User: A phenylalanine in a loop of the SUI1 translation factor homolog from a Candidatus Aenigmatarchaeota archaeon touches both chains of an antibody Fv. What surrounds it?

Target: MAEKIGVCPTCGLPLDICTCKVIEREARKIKIYTTTRKFGKPVTLIEGIDDRSVKPVLKNLKQKLACGGSYKDNKIELQGNHTQKAKEILIKLGFDKEMIEEG

Starting design: VH: EVQLQQSGVELVRAGSSVKMSCKASGYFVAIYATNWVKQRPGQGLEWIGYNDPYYGKTTYNEKFKGKTTLTVDKSSNTAYMQLRSLTSEDSAVYFCARGSSPGTNNILDYWGQGTTLTVSS VL: DIQMTQIPSSLSASLGDRVSISCRASQDIGIALNWYQQKPDGTIKLLIYFAEALQSGVPSRFSGSGSGTDYSLTISNLEQEDIATYFCQQTADDASTFGGGTKLEIK

The two are predicted to dock like this:
Amino acid sequence: MAEKIGVCPTCGLPLDICTCKVIEREARKIKIYTTTRKFGKPVTLIEGIDDRSVKPVLKNLKQKLACGGSYKDNKIELQGNHTQKAKEILIKLGFDKEMIEEG
Amino acid sequence: EVQLQQSGVELVRAGSSVKMSCKASGYFVAIYATNWVKQRPGQGLEWIGYNDPYYGKTTYNEKFKGKTTLTVDKSSNTAYMQLRSLTSEDSAVYFCARGSSPGTNNILDYWGQGTTLTVSS
Amino acid sequence: DIQMTQIPSSLSASLGDRVSISCRASQDIGIALNWYQQKPDGTIKLLIYFAEALQSGVPSRFSGSGSGTDYSLTISNLEQEDIATYFCQQTADDASTFGGGTKLEIK
């Protein structure tokens, strides 16, 4: 019995060579992690928030966390170590907990 | 291009069940939540629930628990909603809609055209 | 459950007008508020998400504002194609709810 190779609903290529499913899965995820800047200062980075929603989301985060922040290189950057609290704020905004990965 | 194509008009007897389809193109149904929304004639929108097959999560509006079953067939890239024990109160248009990314499972960025269900006695 | 109260239930305005539709949540939902347009033929599309983010392909004459419990959708320079019913939706809970809708007509 010949095995049927399905086609990608996005690009039309055979599923065994297409990467669209992996790319779409990763694009759905939100990543939050802490890293260090100059002089050992911690910052919290958030990836996966789309460009159009960044203004309201960043404003809400800065207000709730009482911290500075900016958006560059497709990442929200918050001053300080806020990984857990930022995750809690995003969940309260309606993001699914399972969508958010902590680094 | 993202599209959701729903099954056509359904005319069914009271007491029976119906299963509606929502075929997705332009994305994988297995990765996104599919939401279902009820609209009775001349009335507003009522959220039924969503199925998120990626996380294995189904959430129902409490009003529709026991009434509905939400499923996905990954091989055909199609979501389904089954309604059981139909009454005239179930006569409505039913929409499927995709939960967005990076939004929540129930920010609905693309909608199907709706399936009209008429329940007869 | 979070209740969404939408005012007015219907609205009549002239071409070129500016109108606003309000939506109130029974509790603080932050920015987890979206707006949808349902055309007379029954088709539905997303207009605004996270209270003020404009969905791709939506004309800039649509804007959203608000946070906490009070929100508005503003349509400037009304056009004939804006004849529709508009719904707000909260997504702060896993079990989302819609407002009752606002039917907009052009007189």

Advisor: That residue, Phe95, lies between the acidic Asp96 and a surface formed by Pro56 and Leu93. The heavy chain also meets a charged helix carrying Lys21, Glu24 and Arg25. All structures and binding effects here are computed, not measured. Antibody residues are labelled heavy-chain or light-chain and numbered sequentially along each chain; unlabelled residues are the target's.

User: What does heavy-chain p.Tyr54Leu do in the first round?

Advisor: The mutant is expected to be a stronger binder and becomes the working design. In CDR-H2, the tyrosine rests on Arg25, whereas the leucine meets Ile23, Glu26 and Ala27. The whole pose shifts, and heavy-chain Phe28 leaves Cys8 and Pro9 for Thr19. The smaller side chain may allow a better overall fit.

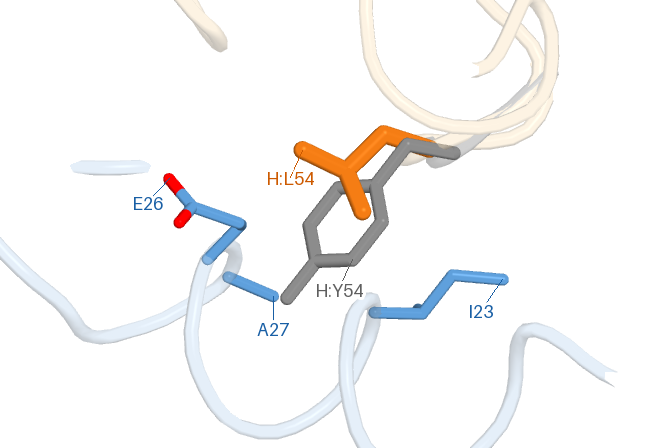
Heavy-chain p.Tyr54Leu by Ile23, Glu26 and Ala27, with the old binder laid onto the new pose, the old side chain gray, the new one orange and target residues blue. Each close-up shows one of several predicted models, with close polar atoms joined by dashes; a bond that most other predictions lack is treated as absent in the text.

User: And heavy-chain p.Ser101Asp, in CDR-H3?

Advisor: It is computed to be unfavorable and is dropped. The serine hydrogen-bonds to Asp50; the aspartate instead forms a salt bridge with Arg28, and the pose moves. Repulsion from Asp50 plausibly costs more than the new pairing returns.

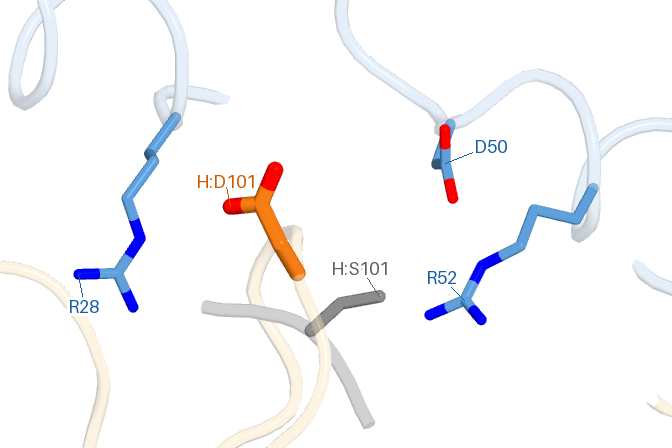
Heavy-chain p.Ser101Asp with Arg28, Asp50 and Arg52.

User: How about heavy-chain p.Gly103Leu, in the same loop?

Advisor: Predicted binding hardly changes, so glycine stays. It only grazes the stretch from Gly94 to Met99, while leucine lies against Ile30 and Phe95. There seems to be room for leucine, but no net reward.

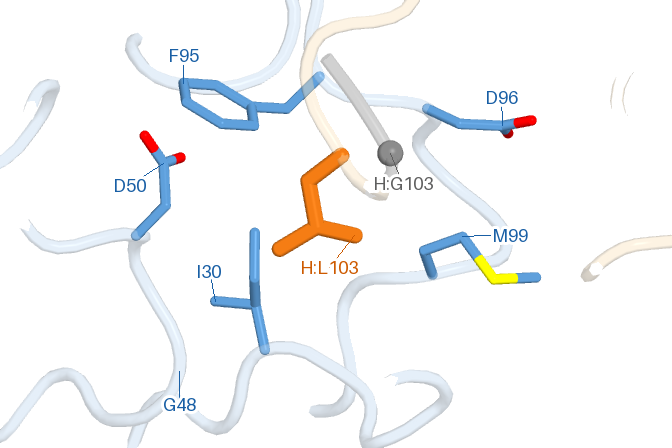
Heavy-chain p.Gly103Leu among Ile30, Asp50, Phe95, Asp96 and Met99.

User: What comes of light-chain p.Asp28Glu?

Advisor: This mutation is computed to be neutral and is not kept. Both acids pair with Lys64 from CDR-L1, though glutamate lacks the backbone hydrogen bond to Lys92. The flexible lysine can apparently reach either.

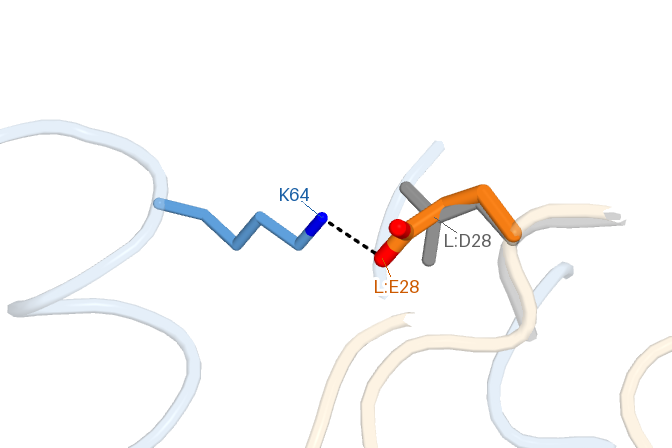
Light-chain p.Asp28Glu with Lys64.

User: What about light-chain p.Ala32Lys?

Advisor: A far weaker binder is expected, and it is discarded. The CDR-L1 alanine just brushes Lys92 and Leu93. With lysine, no reliable pose emerges, so the explanation is tentative: a long, positive side chain may be crowded against Leu93 and repelled by Lys92.

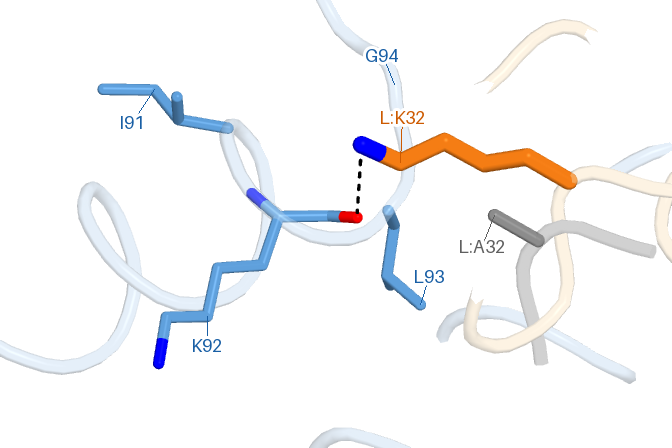
Light-chain p.Ala32Lys near Ile91, Lys92, Leu93 and Gly94.

User: How does heavy-chain p.Lys57Arg fare?

Advisor: The prediction stays level, and lysine remains. Either residue makes the salt bridge from CDR-H2 to Asp96, suggesting that the shape of the positive group matters little. Heavy-chain Ser100 slips off Arg52 without evident cost.

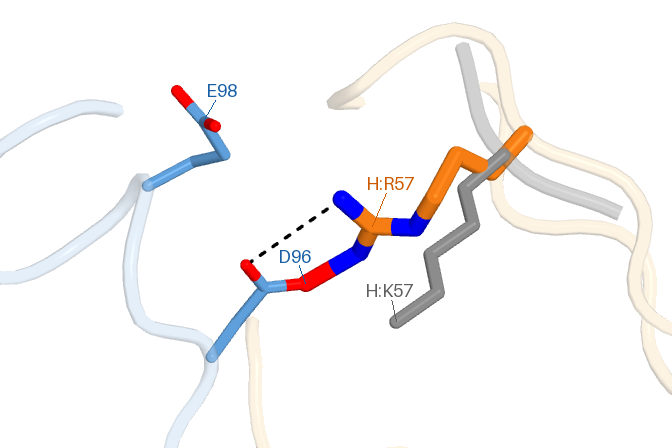
Heavy-chain p.Lys57Arg with Asp96 and Glu98.

User: And heavy-chain p.Phe28Val, in CDR-H1?

Advisor: Expected binding is much the same, so the working design stands. Phenylalanine covers Thr19 and Val22, and valine retains only Thr19. The ring probably contributes little in this pose.

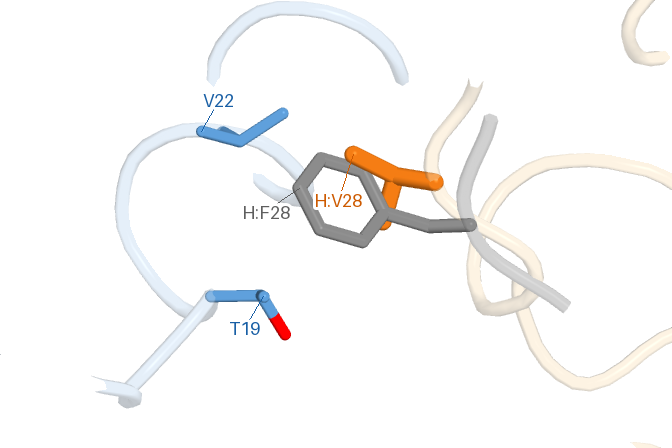
Heavy-chain p.Phe28Val with Thr19 and Val22.

User: What happens with light-chain p.Ala53Phe?

Advisor: It too is computed to be neutral and is left out. The CDR-L2 alanine scarcely reaches Pro56, while phenylalanine leans on Lys55 and Pro56. Light-chain Tyr49 loses its hydrogen bond to the Arg52 backbone, which may cancel the added packing.

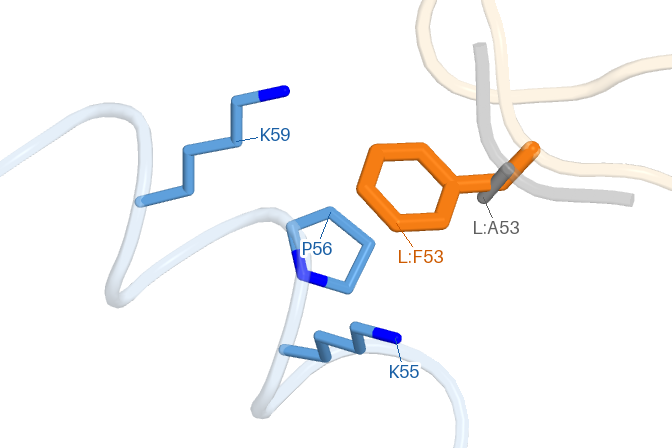
Light-chain p.Ala53Phe with Lys55, Pro56 and Lys59.

User: What does heavy-chain p.Gly103Trp do?

Advisor: It is computed to be strongly unfavorable, and glycine is retained. Where glycine makes only glancing contact, tryptophan presses on Ala27, Ile30, Asp50, Phe95 and Met99 and hydrogen-bonds to the Arg28 backbone. Meanwhile, heavy-chain Lys57 loses its salt bridge to Asp96. Fitting the large ring may strain the surrounding interface, despite the extra contacts.

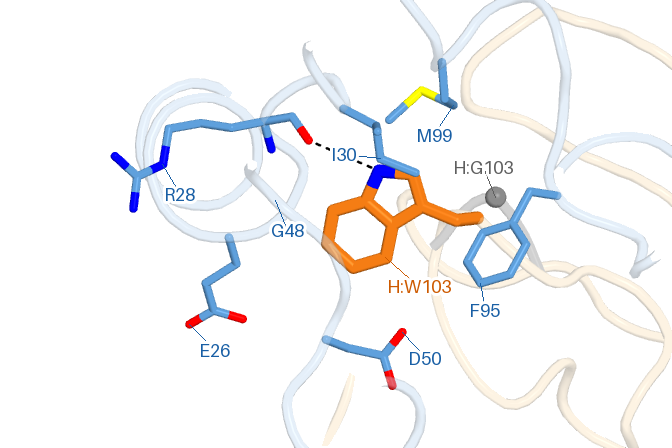
Heavy-chain p.Gly103Trp among Arg28, Ile30, Asp50, Phe95 and Met99.

User: How about heavy-chain p.Gly56Asp?

Advisor: This one is expected to be a stronger binder, and it is the new working design. The CDR-H2 glycine has no lasting contact, but aspartate forms salt bridges with Lys21 and Arg25. These lie a helical turn apart, a convenient spacing for a shared carboxylate. Neighbors adjust too: heavy-chain Leu54 now touches Glu24, and its backbone hydrogen-bonds to Arg25.

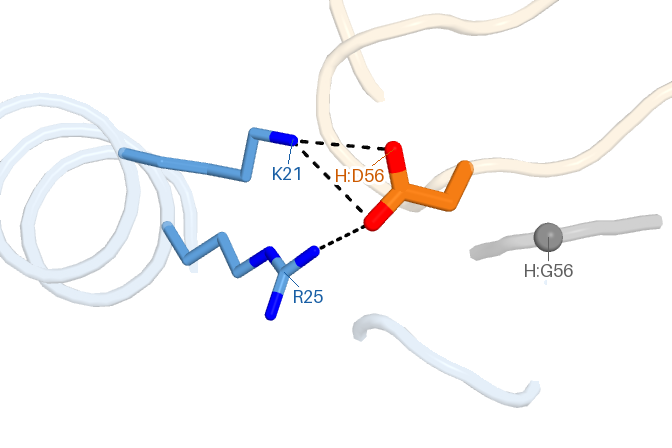
Heavy-chain p.Gly56Asp with Lys21 and Arg25.

User: And heavy-chain p.Gly103Tyr on that design?

Advisor: The result is expected to be a much weaker binder and is set aside. Glycine now makes a backbone-to-backbone hydrogen bond with Asp96. Tyrosine gives this up, bonding to the backbones of Arg28 and Gly48 and lying against Ile30, Phe95 and Met99. Light-chain Asp28 also parts from Lys64. Since leucine is tolerated earlier and tryptophan is not, rigid aromatic bulk is the likely problem.

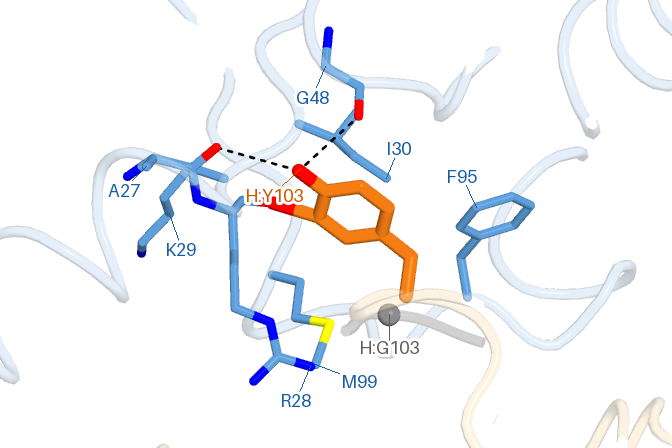
Heavy-chain p.Gly103Tyr among Arg28, Ile30, Gly48, Phe95 and Met99.

User: What is the effect of heavy-chain p.Tyr55Leu?

Advisor: No real change is predicted, so tyrosine stays in CDR-H2. Both residues contact Arg25, Glu98 and Met99, suggesting that a ring is optional. Shifts elsewhere may offset one another: heavy-chain Lys57 gains a salt bridge to Glu98, while heavy-chain Asp56 loses Arg25 and light-chain Asp28 loses Lys64.

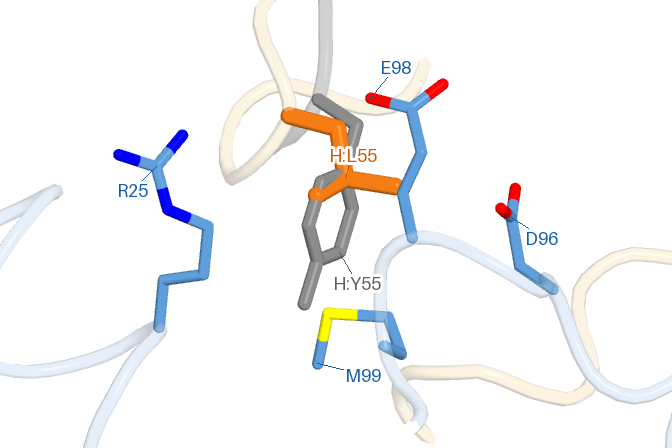
Heavy-chain p.Tyr55Leu with Arg25, Asp96, Glu98 and Met99.

User: What about heavy-chain p.Ile31Ser?

Advisor: Computed binding holds steady, and the mutation is not adopted. The CDR-H1 isoleucine packs against Glu24; serine hydrogen-bonds to it, and its backbone bonds to Arg28. Light-chain Gln55 loses a hydrogen bond to Arg52. This charged stretch of helix seems to accept either nonpolar or polar contact.

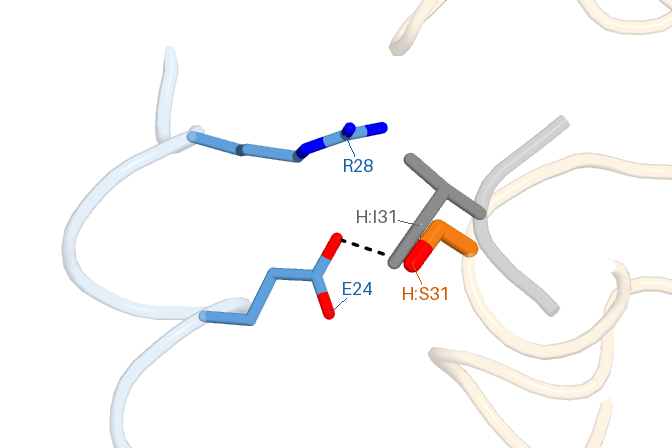
Heavy-chain p.Ile31Ser with Glu24 and Arg28.

User: And light-chain p.Ile31Met?

Advisor: That is computed to be unfavorable, so isoleucine is kept. From CDR-L1 it nestles against Pro56, Asn60 and Leu93, whereas methionine leaves Pro56 and only skims the others. A new hydrogen bond from the light-chain Gly30 backbone to Asn60 does not compensate. The compact, branched shape probably fills this spot better than a flexible chain.

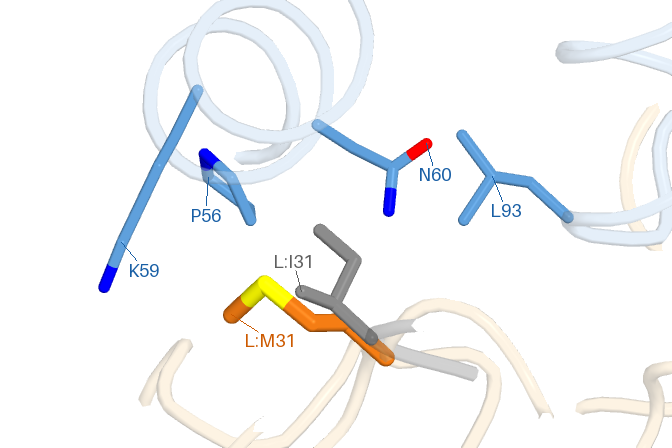
Light-chain p.Ile31Met with Pro56, Lys59, Asn60 and Leu93.

User: What does heavy-chain p.Thr104Leu do?

Advisor: It is computed to be favorable and joins the working design. The CDR-H3 threonine touches Phe95; leucine keeps that contact and extends to Gly94. Trading a hydroxyl for more hydrocarbon likely suits the nonpolar surface beside the ring.

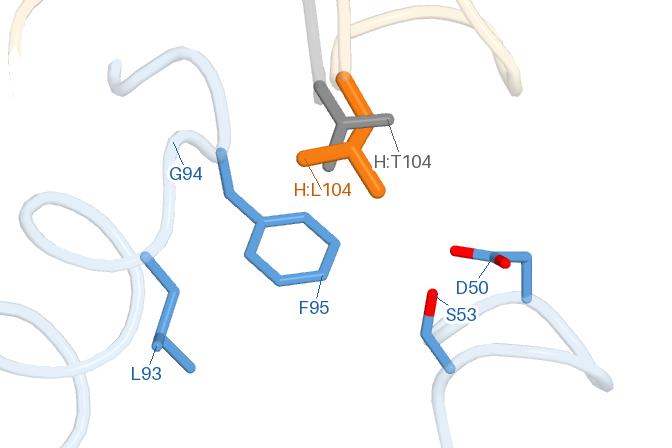
Heavy-chain p.Thr104Leu with Leu93, Gly94 and Phe95.

User: Which design comes out best overall?

Advisor: The one carrying heavy-chain p.Tyr54Leu, p.Gly56Asp and p.Thr104Leu. It is expected to be a far stronger binder than the start, and its interface is predicted with confidence.

Final design: VH: EVQLQQSGVELVRAGSSVKMSCKASGYFVAIYATNWVKQRPGQGLEWIGYNDPLYDKTTYNEKFKGKTTLTVDKSSNTAYMQLRSLTSEDSAVYFCARGSSPGLNNILDYWGQGTTLTVSS VL: DIQMTQIPSSLSASLGDRVSISCRASQDIGIALNWYQQKPDGTIKLLIYFAEALQSGVPSRFSGSGSGTDYSLTISNLEQEDIATYFCQQTADDASTFGGGTKLEIK

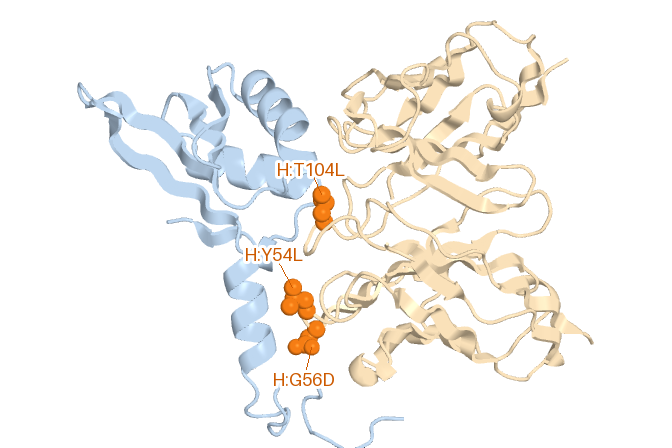
The whole final complex, with the target pale blue, the binder pale orange and side chains that differ from the start as orange spheres.

User: So what does this target want from a binder?

Advisor: The predictions favor nonpolar cover over Phe95, Leu93 and Pro56, from heavy-chain Leu104, light-chain Ile31 and light-chain Phe50, though the last is never varied. At the charged helix they favor heavy-chain Leu54, along with an acid at heavy-chain position 56 facing Lys21 and Arg25. Either lysine or arginine at heavy-chain position 57 can pair with Asp96, and either acid at light-chain position 28 with Lys64.

They also favor keeping heavy-chain Ser101, heavy-chain Gly103 and light-chain Ala32. The changes to avoid are aspartate at heavy-chain 101 beside Asp50, large aromatics at heavy-chain 103, methionine at light-chain 31 and lysine at light-chain 32. Extra contacts alone do not ensure stronger predicted binding; shape and charge have to suit the spot.